The site on the molecular chaperone DnaJ from Bacteroidales poses a problem of mixed chemistry. A helical surface exposes valine, isoleucine and cysteine side chains, while charged residues and a loop bearing a tyrosine lie around it. A binder has to cover the nonpolar atoms without stranding the polar ones away from water or a partner.

Target sequence: MNLVKSIFRHFRRKRILDCEDCNNVVNSIAKAKSLHKRLIVLSHPDKNPNKIELATKISESINENRYNYKELLKLEQQIKNELL

Starting minibinder, 93 residues: SLKALRRARNKRIKKKLLPIFRKQIEKMVAEGGNEIDIDEIVAQFPEDERELVRIAALALQEAIRFFAGLSPKTKLKKLLISAEFIGDLYFDQ

Co-folded model of the target and the binder:
Amino acid sequence: MNLVKSIFRHFRRKRILDCEDCNNVVNSIAKAKSLHKRLIVLSHPDKNPNKIELATKISESINENRYNYKELLKLEQQIKNELL
Amino acid sequence: SLKALRRARNKRIKKKLLPIFRKQIEKMVAEGGNEIDIDEIVAQFPEDERELVRIAALALQEAIRFFAGLSPKTKLKKLLISAEFIGDLYFDQ
Repeated sequence: MNLVKSIFRHFRRKRILDCEDCNNVVNSIAKAKSLHKRLIVLSHPDKNPNKIELATKISESINENRYNYKELLKLEQQIKNELL
Repeated sequence: SLKALRRARNKRIKKKLLPIFRKQIEKMVAEGGNEIDIDEIVAQFPEDERELVRIAALALQEAIRFFAGLSPKTKLKKLLISAEFIGDLYFDQ
């Protein structure tokens, strides 16, 4: 009886593992969620009063790319180069 | 506890949201599109839940973009799985 349950659990897990790119895209969304939260604080115009127009533009780009991890990494580098 | 109340709310939202995602994905694929109707999804929830639902729906839209080039059959399969993972990501904590 435990073997039969183990076999069924194995087949369900195999189906999930057979969609590795599904897991990869959702993991990328999870990383983007964390990175977006950090970047929007750093780029906020209230935190960058000497470069308000640039900070506003970068904040808008961060929100447009909220779920795009690769673009957020580029924006992180732009923040480091131009606002910090 | 507030944590237990939030967990119960999130479980209820997920239970309602995932069938809505499935219907939106199925309609989108059948019509040959690559966009879901996020405003329609969000409108089905009370105002205090709409921000979290919109965040999850936007994440599903990103998964749709990722898989946009696939055949309809493969796209449907992968997006239904991705919707389950997005539900877990935003509502199982």

All structures and binding outcomes here are computer predictions, with no measurement behind them. The binder meets the target through helices 3 and 4. Each mutant is compared with the parent sequence, meaning the best design up to that point.

## Mutant 1: position 85

The substitution F to M at position 85 scores far above the starting design. This helix 4 residue lies against target I16, C22, N23 and V26 both before and after, while binder L89 gains contact with target K33. Flexible methionine probably fits the patch more easily than a rigid ring does. The mutant becomes the parent sequence.

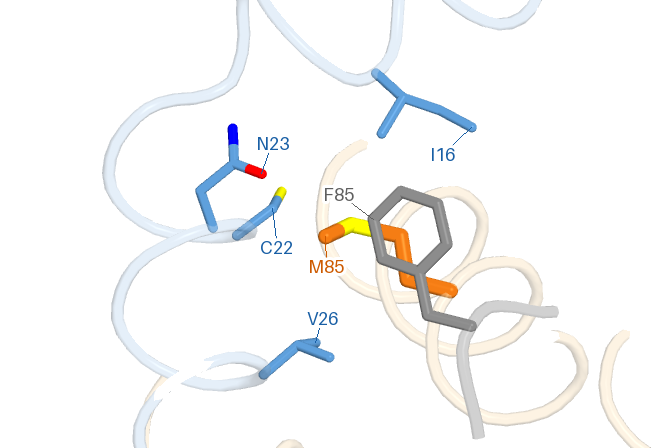
F (gray) to M (orange) at position 85, with target I16, C22, N23 and V26 in blue. Only one of the repeated predictions is pictured each time, with dashes for its possible hydrogen bonds; some don't hold up in repeat predictions, and the text doesn't count them.

## Mutant 2: positions 28, 55 and 85

Combining M to F at position 28, I to E at position 55 and M to F at position 85 has a negative predicted effect. Position 28 is off the interface. Position 55 loses its packing and backbone hydrogen bond with target Y67, and the restored ring at 85 touches only target I16 and V26. Mutant 1 makes that ring a likely contributor, and nothing is kept.

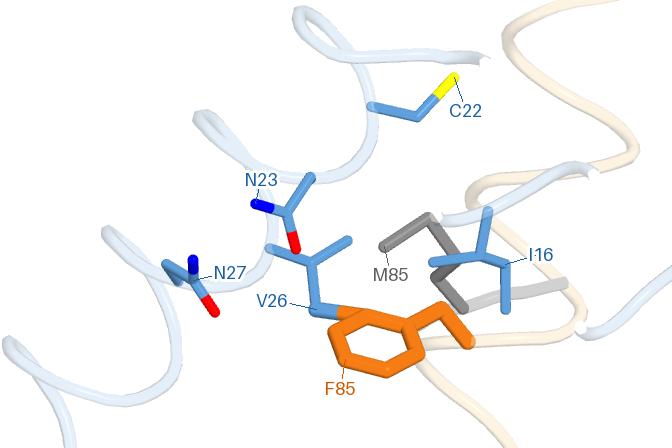
M to F at position 85, with target I16, C22, N23, V26 and N27.

## Mutant 3: position 66

With F to Q at position 66, the design scores about level with the parent sequence and is not adopted. On helix 3, phenylalanine touches target D21 and V25. Glutamine retains V25, and binder E62 picks up target I29, so a ring appears dispensable here.

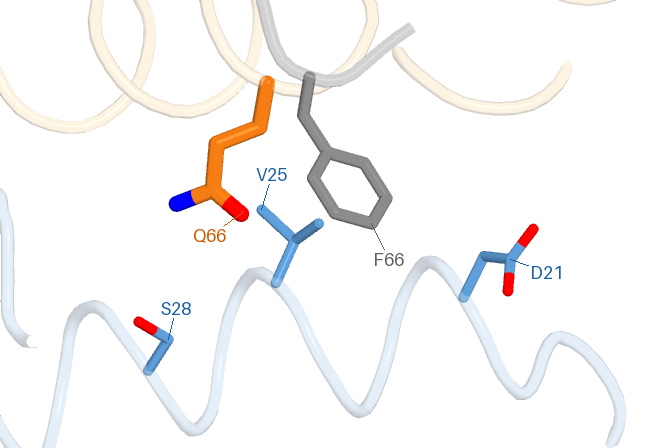
F to Q at position 66, with target D21, V25 and S28.

## Mutant 4: positions 54, 67 and 81

R to N at position 54, F to L at position 67 and I to P at position 81 together score far below the parent sequence. Beforehand, binder R54 grazes target Y67, binder F67 covers target D21, C22 and V25, and binder I81 meets target I16, C19 and C22. The mutant cannot be placed reliably. Proline may disrupt helix 4, although its effect is not isolated.

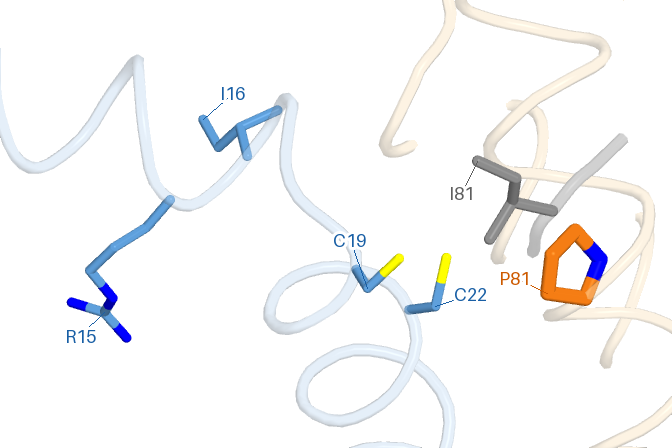
I to P at position 81, with target R15, I16, C19 and C22.

## Mutant 5: position 62

The predicted effect of E to F at position 62 is strongly negative. The glutamate on helix 3 rests against target Y67, whereas the mutant has no dependable bound arrangement. A large side chain with no polar group may suit this spot poorly, but there are no new contacts to confirm that.

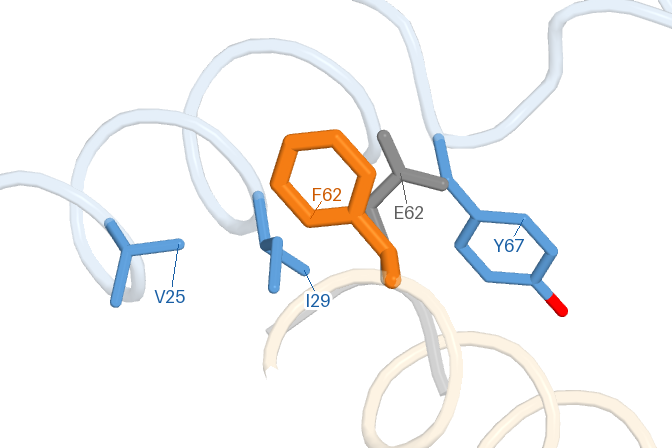
E to F at position 62, overlaid on the parent's pose with target V25, I29 and Y67.

## Mutant 6: positions 54, 67 and 81

This mutant carries R to A at position 54, F to L at position 67 and I to W at position 81, and it scores far below the parent sequence. Again no reliable complex emerges. Tryptophan may be too bulky for the space by target C19 and C22. Alternatively, losing the binder's F67 ring or R54, as mutant 4 also does, may be responsible.

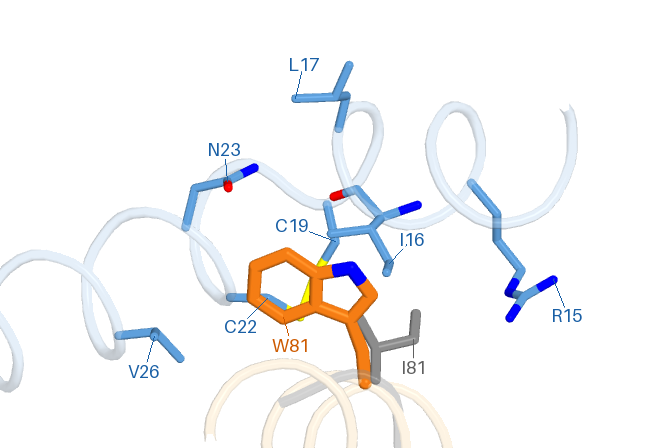
I to W at position 81, overlaid on the parent's pose near target R15, I16, C19 and C22.

## Mutant 7: positions 43, 66 and 85

A to S at position 43, F to Q at position 66 and M to L at position 85 have a neutral predicted effect, so the parent sequence stays. Position 43 lies off the interface, and binder Q66 still meets target V25. Leucine reaches the same target residues as methionine, suggesting that either aliphatic chain can serve.

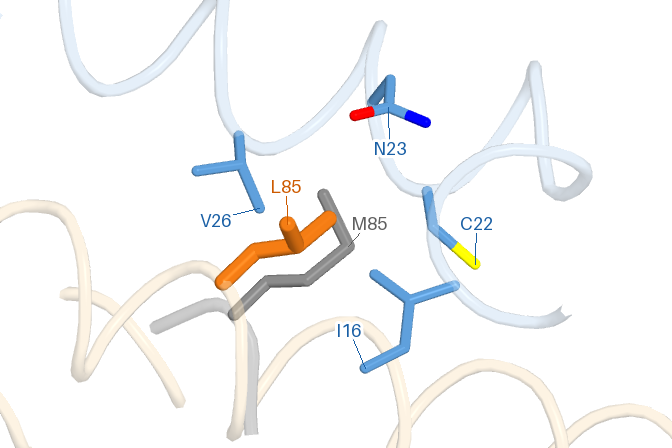
M to L at position 85, with target I16, C22, N23 and V26.

## Mutant 8: positions 55, 62 and 66

Together, I to E at position 55, E to Y at position 62 and F to Q at position 66 score above the parent sequence, and all are carried forward. Position 55 gives up packing against target Y67 but keeps the backbone hydrogen bond, and binder Q66 holds target V25. Tyrosine extends the reach of position 62 from target Y67 to I29 and N68. Its hydroxyl may explain the contrast with phenylalanine, though the accompanying substitutions could also matter.

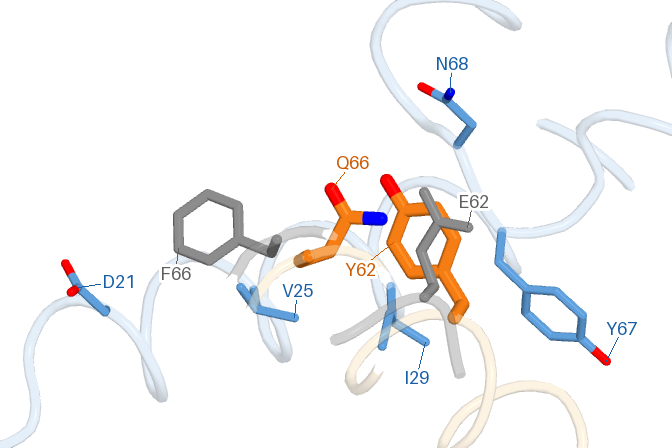
E to Y at position 62 and F to Q at position 66, with target D21, V25, I29, Y67 and N68.

## Mutant 9: positions 43, 82 and 85

For A to E at position 43, S to V at position 82 and M to L at position 85, the predicted effect is positive, giving a new parent sequence. Serine only brushes target C22 and V26, whereas valine settles against C22. Binder E43 makes no steady contact, and L85 keeps methionine's partners. Added nonpolar packing at 82 is thus a plausible, unisolated cause.

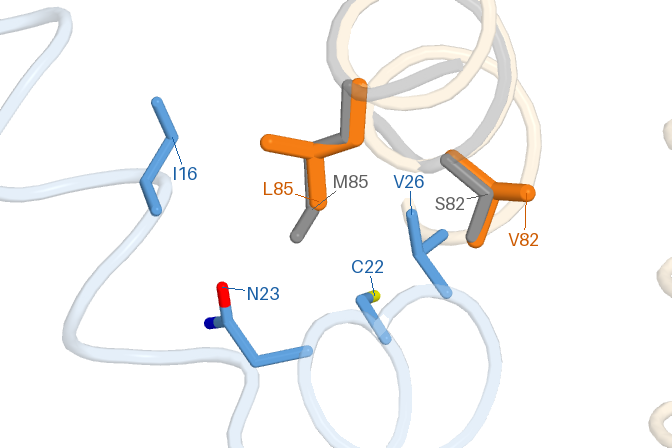
S to V at position 82 and M to L at position 85, with target I16, C22, N23 and V26.

## Mutant 10: positions 82, 85 and 90

V to S at position 82, L to M at position 85 and Y to F at position 90 leave the prediction about unchanged and are not kept. Serine loosens the contact with target C22, position 85 retains its partners, and phenylalanine reaches target Y67 as well as K33. A loss and a gain may be cancelling.

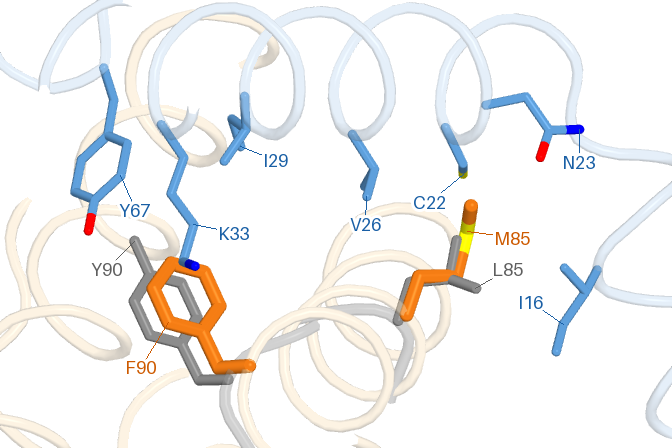
L to M at position 85 and Y to F at position 90, with target I16, C22, V26, K33 and Y67.

## Mutant 11: position 62

On its own, Y to E at position 62 scores below the parent sequence. Glutamate keeps target I29 and Y67 but loses N68, and a new salt bridge between binder E55 and target R66 evidently does not compensate. In this background, tyrosine's longer reach seems useful.

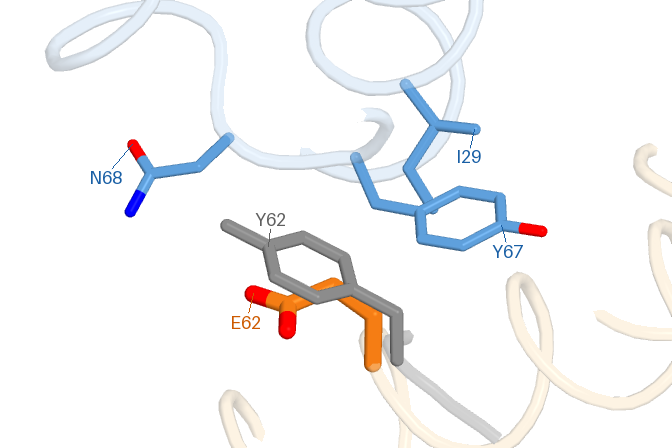
Y to E at position 62, with target I29, Y67 and N68.

## Mutant 12: positions 24, 62 and 82

The predicted effect of Q to E at position 24, Y to E at position 62 and V to S at position 82 is negative. Position 24, on helix 1, has no lasting target contact. The likelier costs are that position 62 loses target N68, serine only skims target C22, and binder E55 loses its backbone hydrogen bond to target Y67.

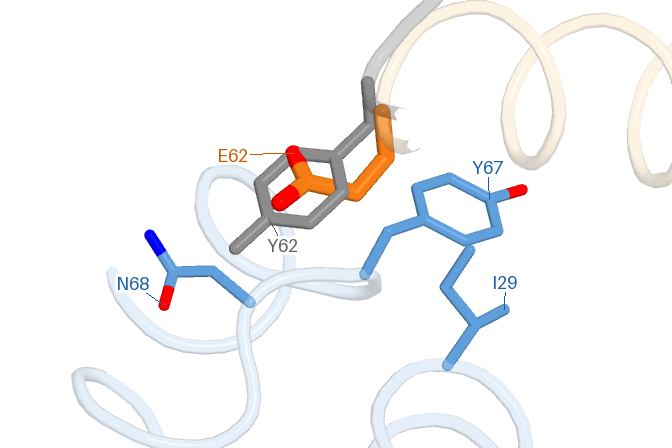
Y to E at position 62, beside target I29, Y67 and N68.

## Mutant 13: positions 62, 82 and 85

A mutant with Y to E at position 62, V to S at position 82 and L to M at position 85 scores below the parent sequence. Methionine preserves leucine's contacts, so the decline probably reflects position 62 losing target N68 and position 82 covering less of target C22.

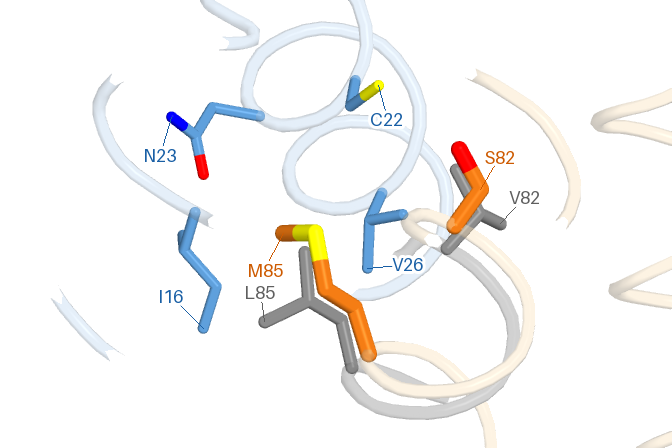
V to S at position 82 and L to M at position 85, with target I16, C22, N23 and V26.

## Mutant 14: positions 62, 85 and 90

The set Y to E at position 62, L to M at position 85 and Y to F at position 90 scores above the parent sequence and replaces it. Here glutamate retains target I29, Y67 and N68, methionine keeps leucine's partners, and binder F90 spans target K33 and Y67. Binder E55 trades its backbone hydrogen bond for a salt bridge with target R66, binder Q66 hydrogen bonds to target S28, and binder V82 adds target V26.

Since E62 alone is unfavorable, its effect depends on positions 85 and 90. Comparison with mutants 10 and 13 suggests that F90 and V82 work well together, without proving it.

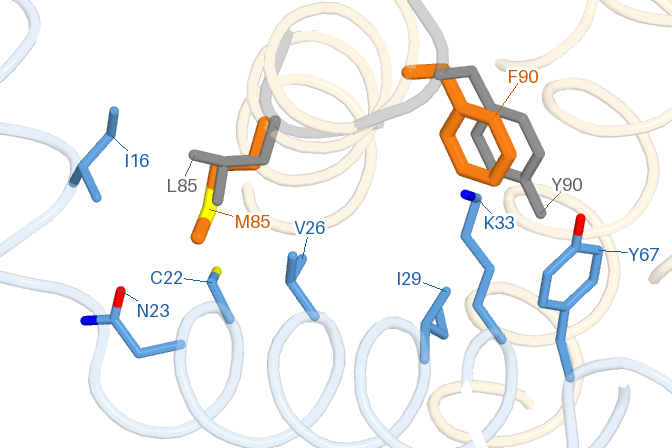
L to M at position 85 and Y to F at position 90, beside target I16, C22, V26, K33 and Y67.

## Mutant 15: positions 11, 58 and 78

K to L at position 11, L to V at position 58 and K to R at position 78 score about even with the parent sequence, which is retained. Position 11 is outside the interface, and valine still touches target Y67. Arginine preserves the salt bridge with target D21, so either positive side chain appears acceptable.

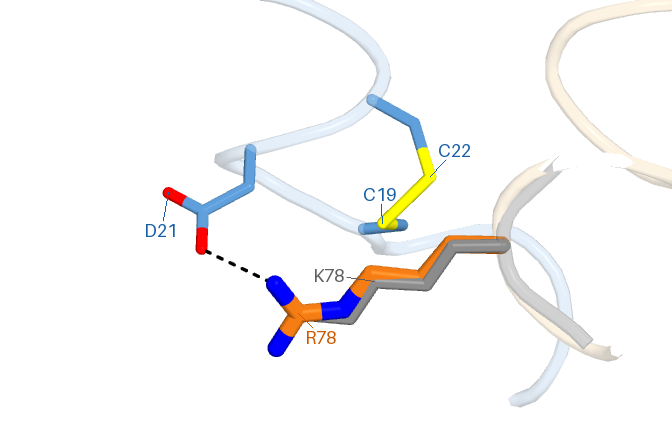
K to R at position 78, with target C19, D21 and C22.

## Mutant 16: positions 58, 62 and 67

With L to F at position 58, E to D at position 62 and F to I at position 67, the predicted effect is strongly negative. Position 58 still meets target Y67, but the shorter aspartate loses target I29 and N68, and isoleucine loses target D21. The hydrogen bond to target S28 also disappears. Helix 3 seems to need more reach than these side chains at 62 and 67 provide.

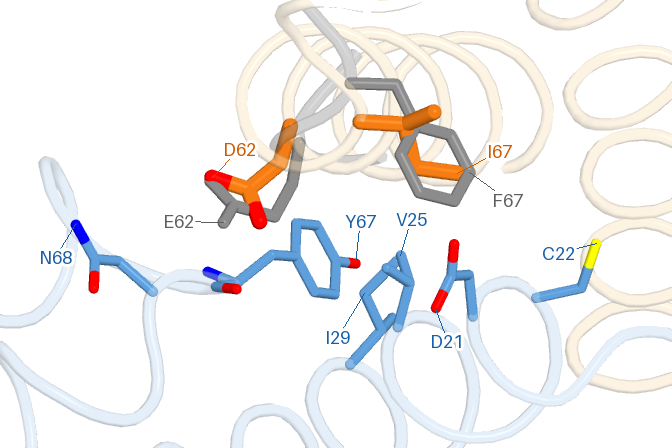
E to D at position 62 and F to I at position 67, with target D21, V25, I29, Y67 and N68.

## Mutant 17: positions 51, 82 and 85

E to D at position 51, V to T at position 82 and M to Q at position 85 are neutral in the prediction and are not adopted. Position 51 makes no steady contact, and threonine touches target C22, V25 and V26 only lightly. Glutamine gives up target I16 and C22 but keeps V26 and hydrogen bonds to N23, which may offset the lost packing.

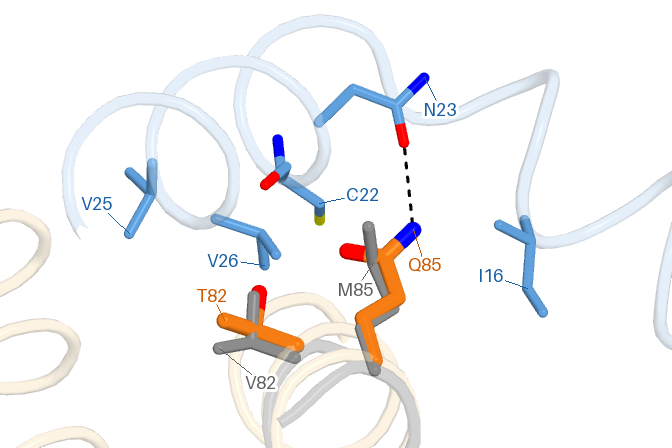
V to T at position 82 and M to Q at position 85, with target I16, C22, N23, V25 and V26.

## Mutant 18: positions 58, 65 and 90

Introducing L to V at position 58, R to S at position 65 and F to L at position 90 gives a design that scores below the parent sequence. Valine keeps target Y67, as in the neutral mutant 15. Serine loses a glancing contact with target N68, and leucine at 90 holds target K33 but misses Y67. Either loss could contribute.

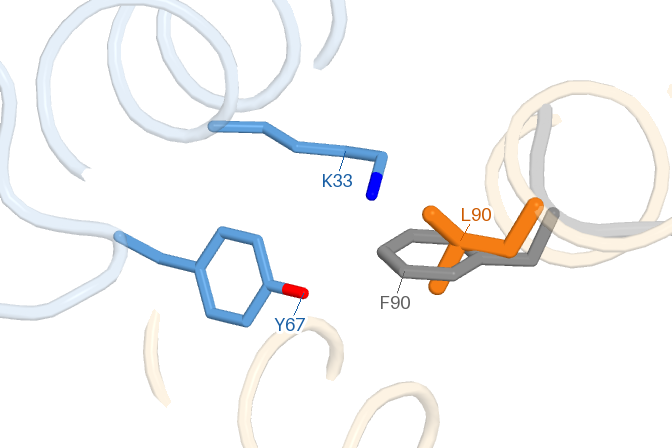
F to L at position 90, with target K33 and Y67.

## Mutant 19: positions 63, 67 and 90

A to L at position 63, F to L at position 67 and F to I at position 90 have a large negative predicted effect. Position 63 goes from grazing target V25 and I29 to lying against both and V26. However, position 67 loses target D21, and position 90 loses all steady contact. The missing rings may outweigh the added packing, or binder L63 may crowd the interface.

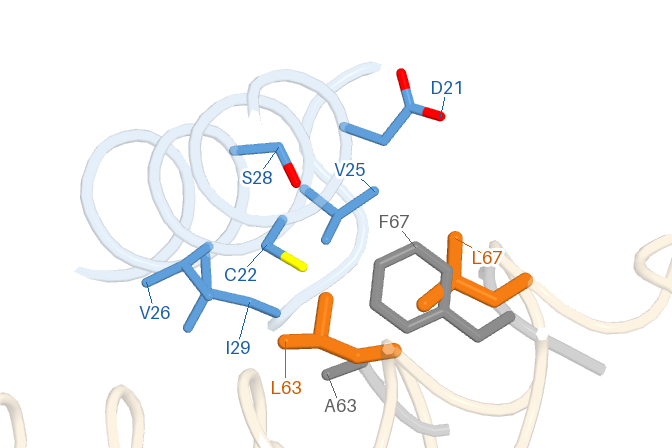
A to L at position 63 and F to L at position 67, with target D21, C22, V25, V26, S28 and I29.

## What the target asks of a binder

The best design is mutant 14, which scores far above the start. It differs from the start by carrying E43, E55, Q66, V82, M85 and F90.

Final sequence: SLKALRRARNKRIKKKLLPIFRKQIEKMVAEGGNEIDIDEIVEQFPEDERELVREAALALQEAIRQFAGLSPKTKLKKLLIVAEMIGDLFFDQ

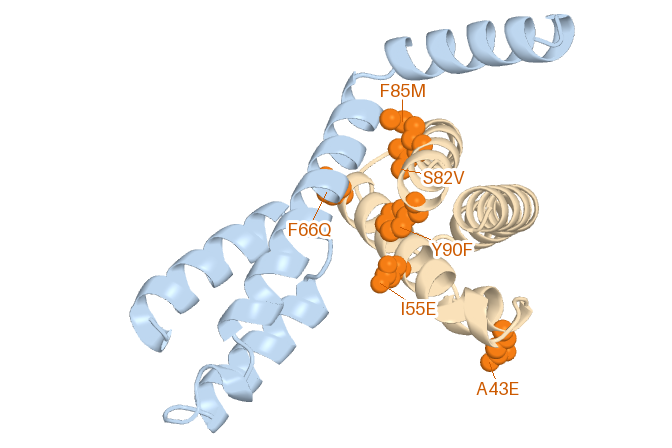
The final complex, with the target pale blue, the binder pale orange and side chains that differ from the start as orange spheres.

The predictions favor a nonpolar center on binder helix 4, where I81, V82, M85 and L89 together cover target I16, C22, V26 and A30. Position 85 prefers an adaptable chain to phenylalanine, with leucine and glutamine tolerated alongside other substitutions. Rings are favored at binder position 67, against target D21 and V25, and at position 90, where phenylalanine spans target K33 and Y67.

Around that center, the favored design matches the target's polar groups. Binder K78 pairs with target D21, binder E55 with target R66, binder E84 with target R12 and R15, and binder D88 with target R12, while binder Q66 hydrogen bonds to target S28. Position 62 does best with glutamate or tyrosine, depending on the background, when it reaches target I29, Y67 and N68.

The predictions argue against phenylalanine at binder positions 62 and 85. Less certainly, because the evidence comes from combined substitutions, they also disfavor aspartate at 62, leucine at 63, proline or tryptophan at 81, and aliphatic replacements for the rings at 67 and 90.